# Designing a minibinder against 2,3-dihydroxybiphenyl 1,2-dioxygenase

A phenylalanine on a loop near the C-terminus marked this site on the target, 2,3-dihydroxybiphenyl 1,2-dioxygenase from Actinomycetes. Nonpolar side chains, proline-containing loops and basic residues made up much of the rest. All structures and binding effects described here were inferred by computation, not observed in experiments.

Target sequence: MEIVGLGYMGLESKNTEGWRTYAPEVLGMAVRPSDGPALLLRMDDRNHRIAIRPGDRDRLSYIGWELLNRPAWEEALQILAAEGYAPEIADPGLREERAVHAMAWIHGPDDVRHEFYYGHGFDSHTFLPGRPHNGFVTGEGGFGHVVLTVPAWTDELNHFIEDVLKFKWFGSGADTGKRRFYRPRRNHRTHAIGYSIVPGVLGLQHVGIEVHDLDDVGIAYDRVLERGDPLMATLGRHTQDPVISFYAFTPSGFPLEYINAGVEDSEVHPFVEGKPESLSIWGHKFNPDAPKPSTMYSAAESVTSDS

Starting binder sequence: MSEKVKEFLEVMDPDTFMALYYGKAVNEDLDELKEFFREEFSSDPALAPFVSDDPEEYDEFMDELFEVF

Computed backbone of the complex, before any changes:
């Protein structure tokens, strides 16, 4: 199938209301009015990119993969069915809630609800950031990236990502196999989805959001420090994907990486993988007082289902 | 906290921290987890110097490291 990018995500949260100030003041996102209990976040001209729903726990509820059009979406459903996934088609109410023309979902081998859609709705109001801000990198790359933890790299999960979704592997983990980063073939981000393999662990490890201007990373960092939001890691620069970023906890109990200067990986300008001596050139110092991430869970726990 | 563990915490990255933290918090077989991390750390040039060839030294290092979390 031909996936365009990671178009949206949904969360269950014990602190949905905390996002009303965090999203605009720290991240620069806009809070979109909603008739339901969900808090909807805008990053661009699309209806929303992130949906947050009140609940008794902090969990990734779903991720949405954008397809180009109806023929591409119908082909994707045929492929998923042929591979033994039982894709369920969204009713009109759920399509309206997601603000898409059509969507179908599966339960992935990573314990995540994967949604496949086309016709991402636009908002009639011009996107204005929630604070003075130079905007988000959301073009062909989608809203950013997610990193998940899985207890093992199974043949089924490998087949799903590489052969069913047709994602291109970005990062080396060849001999260890403990970290893997993937992108849709048309996506210019180095990755849209990553996996960390840790025995007995599932769930959302972190989310990455990219901004156009380095000053917006610096301002967000100052805002985190002023508010007292917990850091997981200080401002720094990765070696292999040399973004400038920091990691801070959201109101929903997961680290968000706030990023400038993403490297592209395309057929025209291929990224050449190295094996660096360190994962960061500078910074990214761990905060030993960081709270426990609440979106990760034991592999023996029940899966959160959501729609 | 020993100086070796303090130095390790100064050089580890966010993904390694998350793996250690959640691995210890949710995995009941800590010996299996220690062996997993021996392999994980040995593959990272920044972390490999902390992996002792002496199994007892490694076991003690990991016990102390898990006490951080």
């Amino acid at each position: 199938m031909e996936i365009v990018g990671l178009g949206y995500m949904g969360l269950e949260s014990k602190n949905t209301e905390g996002w009303r100030t965090y999203a605009p003041e720290v991240l620069g996102m806009a809070v979109r009015p909603s008739d339901g209990p969900a808090l909807l976040l805008r990053m661009d001209d699309r209806n929303h990119r992130i949906a947050i729903r009140p609940g008794d726990r902090d969990r990734l509820s779903y991720i949405g993969w954008e397809l180009l059009n109806r023929p591409a979406w119908e082909e994707a459903l045929q492929i998923l069915a042929a591979e033994g996934y039982a894709p369920e088609i969204a009713d009109p109410g759920l399509r309206e809630e997601r603000a898409v023309h059509a969507m179908a979902w599966i339960h992935g081998p990573d314990d995540v609800r994967h949604e496949f859609y086309y016709g991402h709705g636009f908002d009639s109001h011009t996107f204005l950031p929630g604070r003075p801000h130079n905007g988000f990198v959301t073009g062909e790359g989608g809203f950013g990236h997610v990193v998940l933890t899985v207890p093992a790299w199974t043949d089924e999960l490998n087949h799903f990502i590489e052969d069913v979704l047709k994602f291109k592997w970005f990062g080396s983990g060849a001999d260890t196999g403990k970290r893997r980063f993937y992108r849709p073939r048309r996506n210019h981000r180095t990755h849209a989805i990553g996996y960390s393999i840790v025995p007995g662990v599932l769930g959302l490890q972190h989310v990455g959001i990219e901004v156009h201007d380095l000053d917006d990373v610096g301002i967000a960092y100052d805002r985190v420090l002023e508010r007292g939001d917990p850091l997981m890691a200080t401002l720094g620069r990765h070696t292999q994907d040399p973004v400038i970023s920091f990691y801070a906890f959201t109101p929903s109990g997961f680290p968000l990486e706030y990023i400038n200067a993403g490297v592209e990986d395309s057929e025209v300008h291929p990224f050449v993988e190295g094996k660096p001596e360190s994962l960061s050139i500078w910074g990214h110092k761990f905060n030993p007082d960081a709270p426990k991430p609440s979106t990760m869970y034991s592999a023996a726990e029940s899966v959160t289902s959501d729609s | 906290m020993s100086e070796k563990v303090k130095e390790f915490l100064e050089v580890m990255d966010p993904d390694t921290f998350m793996a250690l933290y959640y691995g210890k918090a949710v995995n009941e077989d800590l010996d299996e987890l220690k062996e997993f991390f021996r392999e994980e750390f040995s593959s990272d040039p920044a972390l490999a110097p902390f992996v002792s060839d002496d199994p007892e030294e490694y076991d003690e290092f990991m016990d102390e490291l898990f006490e951080v979390f």

The binder had 69 residues, and every higher residue number below belongs to the target. Its second helix ran from that phenylalanine, F286, past M232 and P293 toward V201, while its third helix faced K178 and R179.

1. Y21->D/N27->F/E39->Q ranked far worse than the starting design. Binder Y21 had lain along target P291, K292 and P293, hydrogen bonding to the K292 backbone. N27 had bonded to the P199 backbone, and E39 had formed a salt bridge with K178. The mutant could not be placed reliably, and any of these mutations might have been responsible.

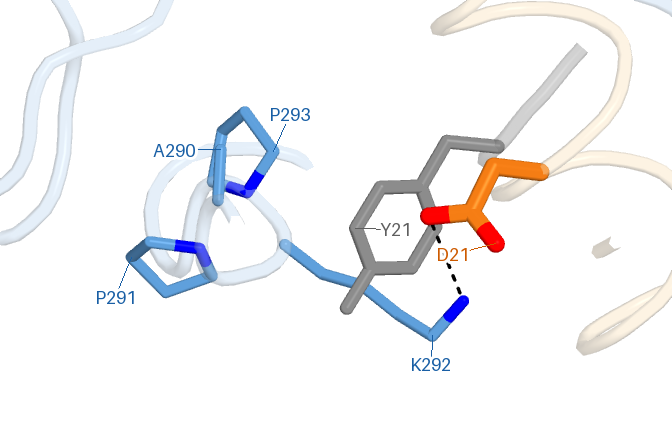
Y21->D beside target A290, P291, K292 and P293, with the old side chain gray, the new one orange and target residues blue. The close-ups each come from a single predicted structure, whose polar contacts are dashed; the text goes by what most predictions agree on, which may be fewer bonds.

2. Y22->N, in the second helix, ranked far worse. The tyrosine had rested against target P293 and M296, and no dependable binding mode emerged with asparagine. The starting design may have relied on the ring's broad contact surface.

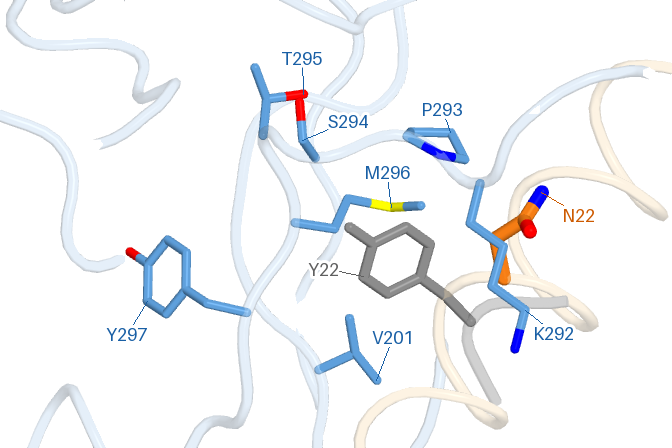
Y22->N near target V201, P293, M296 and Y297.

3. A25->N left the ranking about the same and was not kept. Alanine, in the second helix, had lacked a consistent partner, whereas asparagine reached target K292. Binder Y21 gained contact with M232 and A290, and Y22 with M232, but E10 lost its backbone hydrogen bond with K285. The gains and loss may have offset each other.

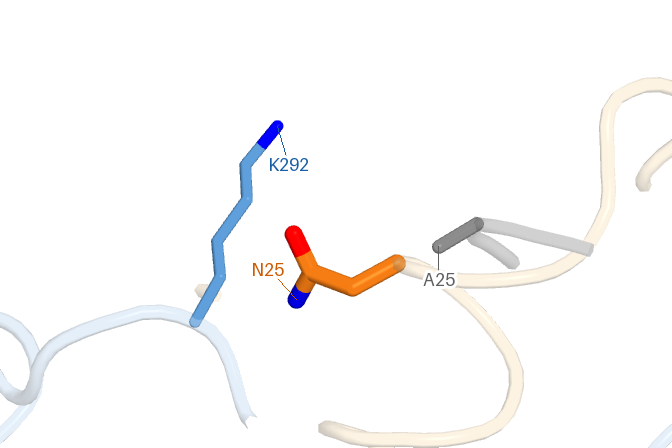
A25->N next to target K292.

4. With M12->Y, the design ranked far worse. This methionine, in the loop before the second helix, had leaned on target F286. The mutant's placement was uncertain, but a bulky, rigid ring plausibly fitted less well than a flexible chain.

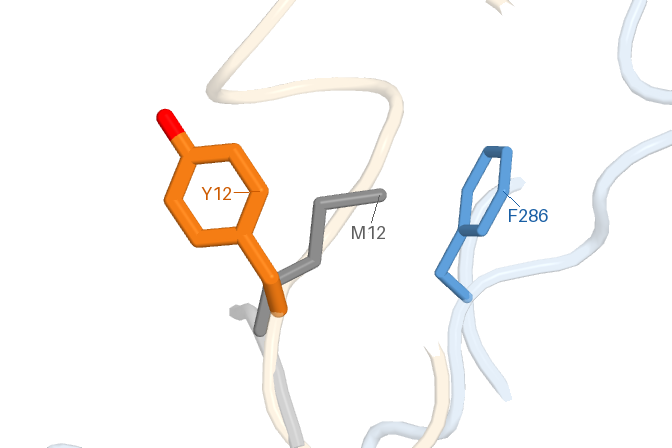
M12->Y beside target F286, with the mutant overlaid on the earlier design's pose.

5. P14->S/D15->K/N27->Y ranked far worse. Binder P14 had sat against target M232, A233, Y247 and H284, D15 had touched R179, and N27 had bonded to the P199 backbone. No trustworthy complex was predicted. Repulsion between the new lysine and R179 was one possible cause, inseparable from the other mutations.

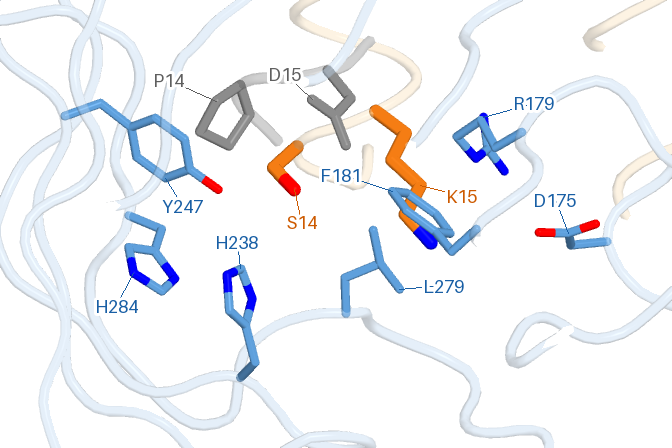
D15->K and P14->S near target R179, H238, Y247 and H284.

6. Y22->R ranked far worse than the starting design, still the best design so far. A flexible, charged side chain replaced the ring that had met target P293 and M296, and the binder found no convincing position. Charge may have been poorly suited to these nonpolar neighbours.

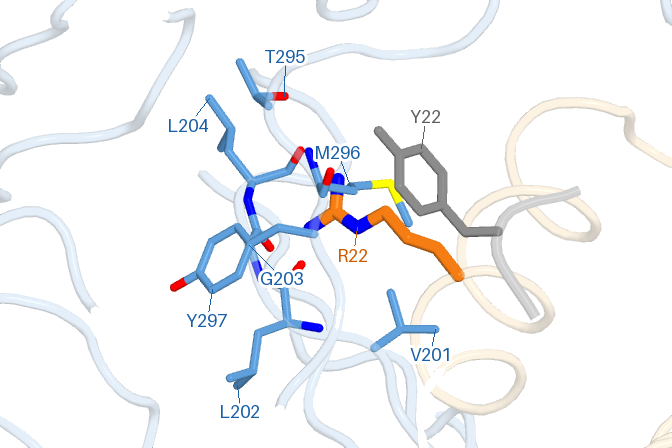
Y22->R superimposed on the earlier design's pose, near target V201, L204, M296 and Y297.

7. M12->L/P14->I/D15->S ranked far better and became the best design so far. L12 preserved the contact with target F286. I14 kept A233 and Y247 while exchanging M232 and H284 for F286, and S15 stayed against R179 and added a backbone hydrogen bond with it. Elsewhere, binder M18 shifted from M232 to Y247 and Y21 gained M232 and A290, while the E10 bond with K285 and the P45 contact with E277 disappeared. Better nonpolar packing around F286 and Y247 may have helped, though no mutation was tested alone.

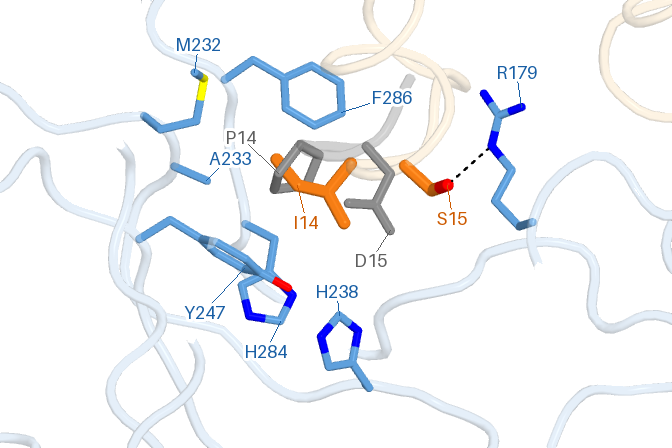
P14->I and D15->S among target R179, A233, Y247 and F286.

8. Y22->R, made on this new background, ranked far worse. Here the tyrosine had touched target Q205, M232, P255, P293 and M296 and hydrogen bonded to the Q205 backbone. Arginine again gave no reliable complex, consistent with a cost for putting charge in largely nonpolar surroundings.

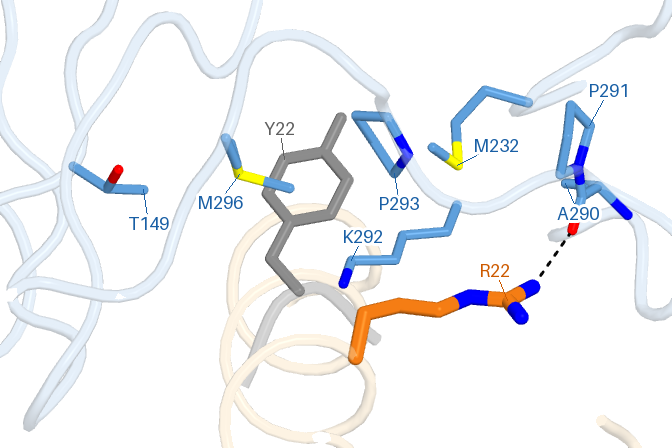
Y22->R near target T149, M232, P293 and M296.

9. The N27->I mutant ranked far worse. In the loop after the second helix, asparagine had hydrogen bonded to the backbone of target P199, which an isoleucine side chain cannot do. The binding mode became uncertain, perhaps through loss of that bond or a change in the loop's shape.

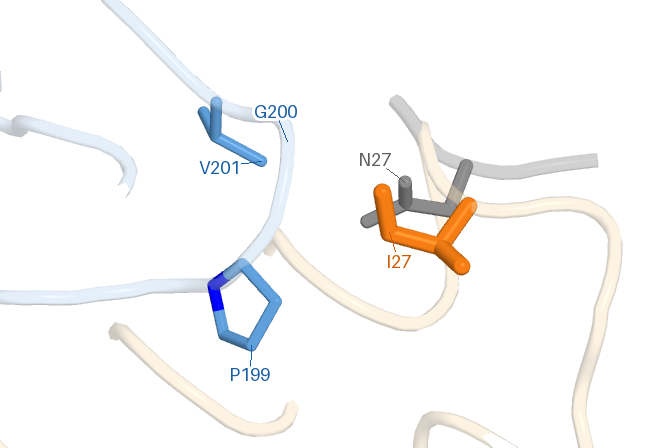
N27->I beside target P199, G200 and V201.

10. V26->W ranked far worse. At the end of the second helix, valine had nestled among target V201, M296, Y297 and S298. Tryptophan was probably too large for that space, although the prediction was too uncertain to establish a clash.

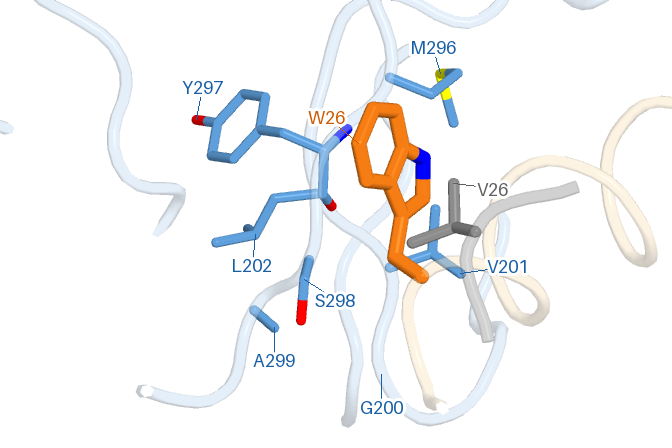
V26->W overlaid on the earlier design's pose, among target V201, M296, Y297 and S298.

11. S15->E/L33->F/E40->W ranked worse. E15 traded a backbone hydrogen bond with target R179 for a salt bridge, and F33 settled against V198 and P199, which leucine had only grazed. W40 stayed against K178 and made a backbone hydrogen bond with it, but gave up the salt bridge to R179. Binder S43 also bonded to K178, while F36 lost K178 and I197. The losses along the third helix may have outweighed the gains.

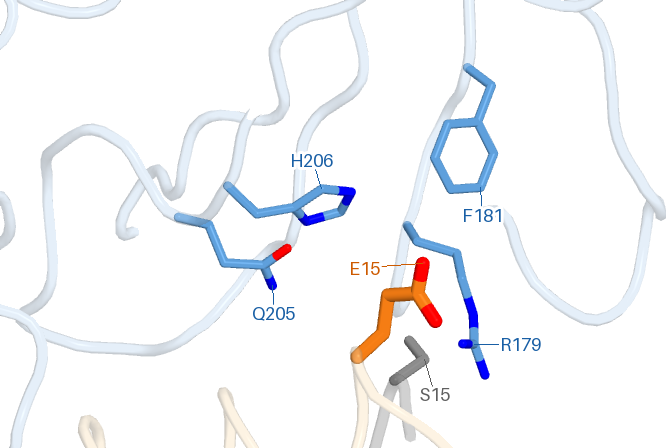
S15->E near target R179, F181, Q205 and H206.

12. F17->Y ranked better and was carried forward. Both rings lay against target M232 and F286 from the second helix, and the new contact appeared elsewhere, between binder E32 and P199. A hydroxyl can suit a partly exposed ring edge, but the contacts did not clearly explain the improvement.

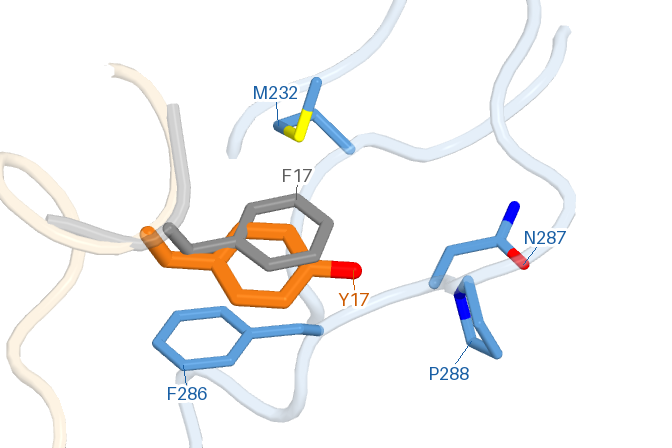
F17->Y beside target M232, F286, N287 and P288.

13. Y22->N ranked better this time, giving a new best design so far. Asparagine retained target M296 but relinquished Q205, M232, P255 and P293, while binder A25 gained contact with P293. The same mutation had ranked far worse in the starting design. The intervening mutations at positions 12, 14, 15 and 17 may have anchored the helix enough to make the ring dispensable, letting a smaller residue bring it closer to P293.

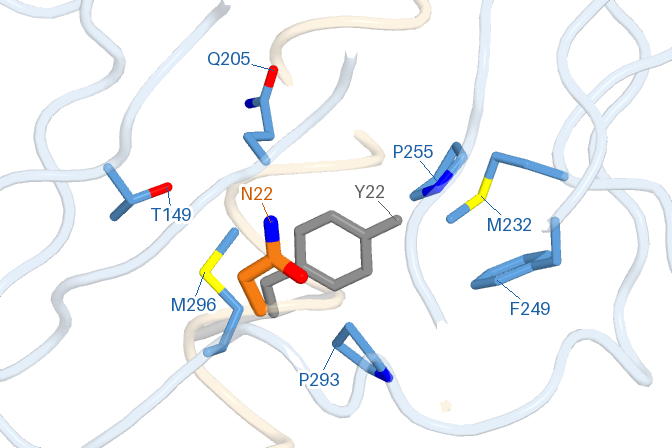
Y22->N among target Q205, M232, P255, P293 and M296.

14. Y17->V/M18->Y/A19->V ranked far worse. V17 kept target F286 but lost M232. Y18 added H206 and M232 to methionine's partners, Q205, Y247 and P255, and V19 pressed on V198, which alanine had only brushed. Among other shifts, binder I14 exchanged F286 for A233, A25 lost P293 and E32 lost P199. Removing the ring at 17 or adding bulk beside it may have reseated the helix unfavorably.

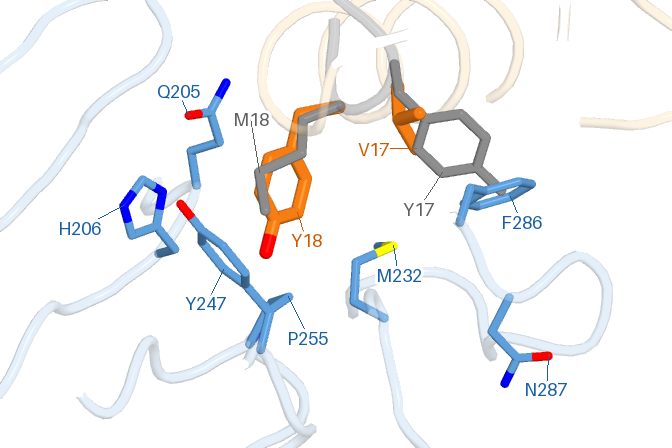
M18->Y and Y17->V near target Q205, H206, M232, Y247 and F286.

15. With Y17->L/M18->L/S43->V, the design ranked worse. L17 held target F286 without M232, and L18 kept Q205 but swapped Y247 and P255 for H206 and M232. Position 43 remained only marginally in touch with T176. Binder I14 and Y21 found new neighbours, yet I14 lost F286, Y21 lost its hydrogen bond to the A290 backbone, and E40 drew away from K178. The leucines may have matched this surface less well, though neither was isolated.

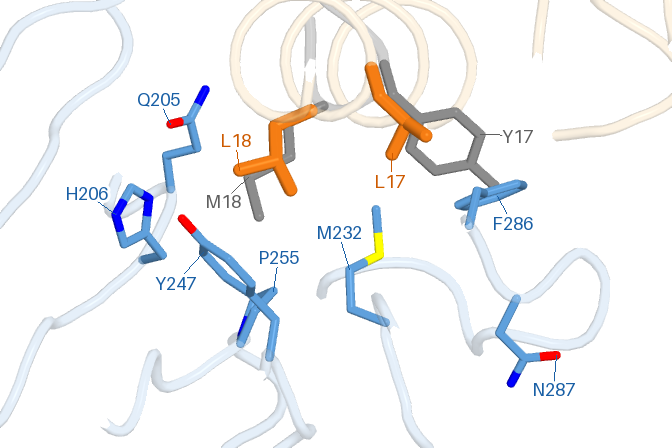
M18->L and Y17->L near target Q205, M232, Y247, P255 and F286.

16. L9->I/D13->V/V26->T ranked far worse. L9, in the first helix, had skimmed target F286, and loop residue D13 had touched L279. V26 had sat among V201, M296, Y297 and S298. The mutant lacked a credible placement. Threonine's hydroxyl may have been unwelcome in valine's niche, or losing aspartate, a common helix cap, may have unsettled the second helix.

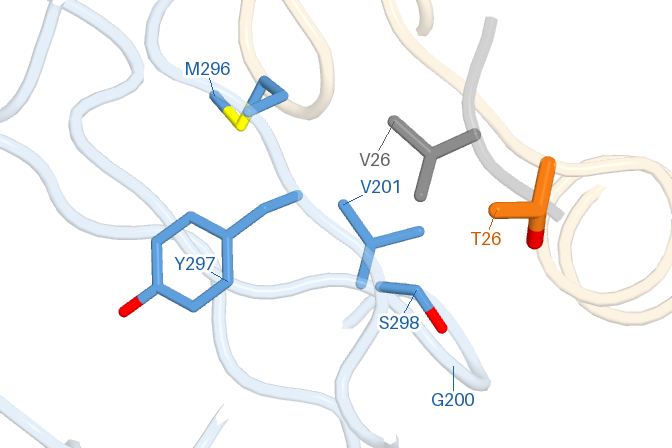
V26->T superimposed on the earlier design's pose, among target V201, M296, Y297 and S298.

The best design overall was mutant 13, carrying M12->L/P14->I/D15->S/F17->Y/Y22->N. It ranked far better than the start, and its interface was predicted with confidence.

Final binder sequence: MSEKVKEFLEVLDISTYMALYNGKAVNEDLDELKEFFREEFSSDPALAPFVSDDPEEYDEFMDELFEVF

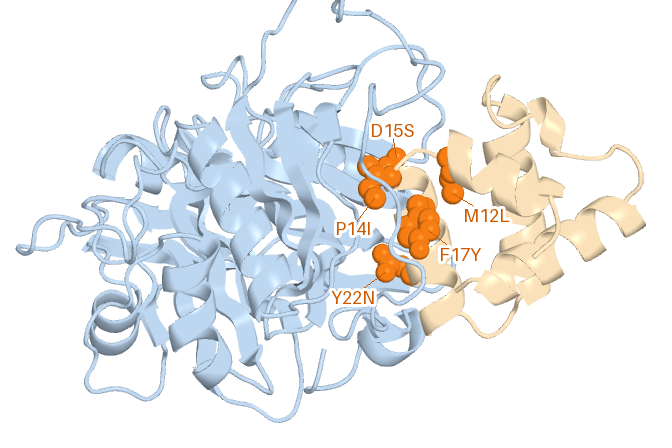
The whole final complex, with the target pale blue, the binder pale orange and side chains that differ from the start as orange spheres.

The predictions favored a second helix that presented nonpolar and aromatic side chains to target M232, Y247 and F286. That meant isoleucine at binder position 14, tyrosine over phenylalanine at 17, methionine at 18, and a tyrosine at 21 that also hydrogen bonded to the backbone from A290 to K292. L12, I14 and S15 were favored as a group. Asparagine was preferred at 22 only once that group and Y17 were present.

Around this core, the favored design kept a compact valine at 26 against target V201 and M296, and an asparagine at 27 bonded to the P199 backbone. Small, polar S15 and T16 hydrogen bonded to R179, and aromatic F36 covered K178, I197 and P199. Glutamates at 10, 39 and 40 paired with K285, K178 and R179, respectively, although none was varied alone.

The predictions disfavored tyrosine at 12, arginine at 22, tryptophan at 26 and isoleucine at 27, each as a single mutation. They also went against the combinations that replaced Y17 and M18 together or removed the charge of E39 or E40, even where new contacts formed.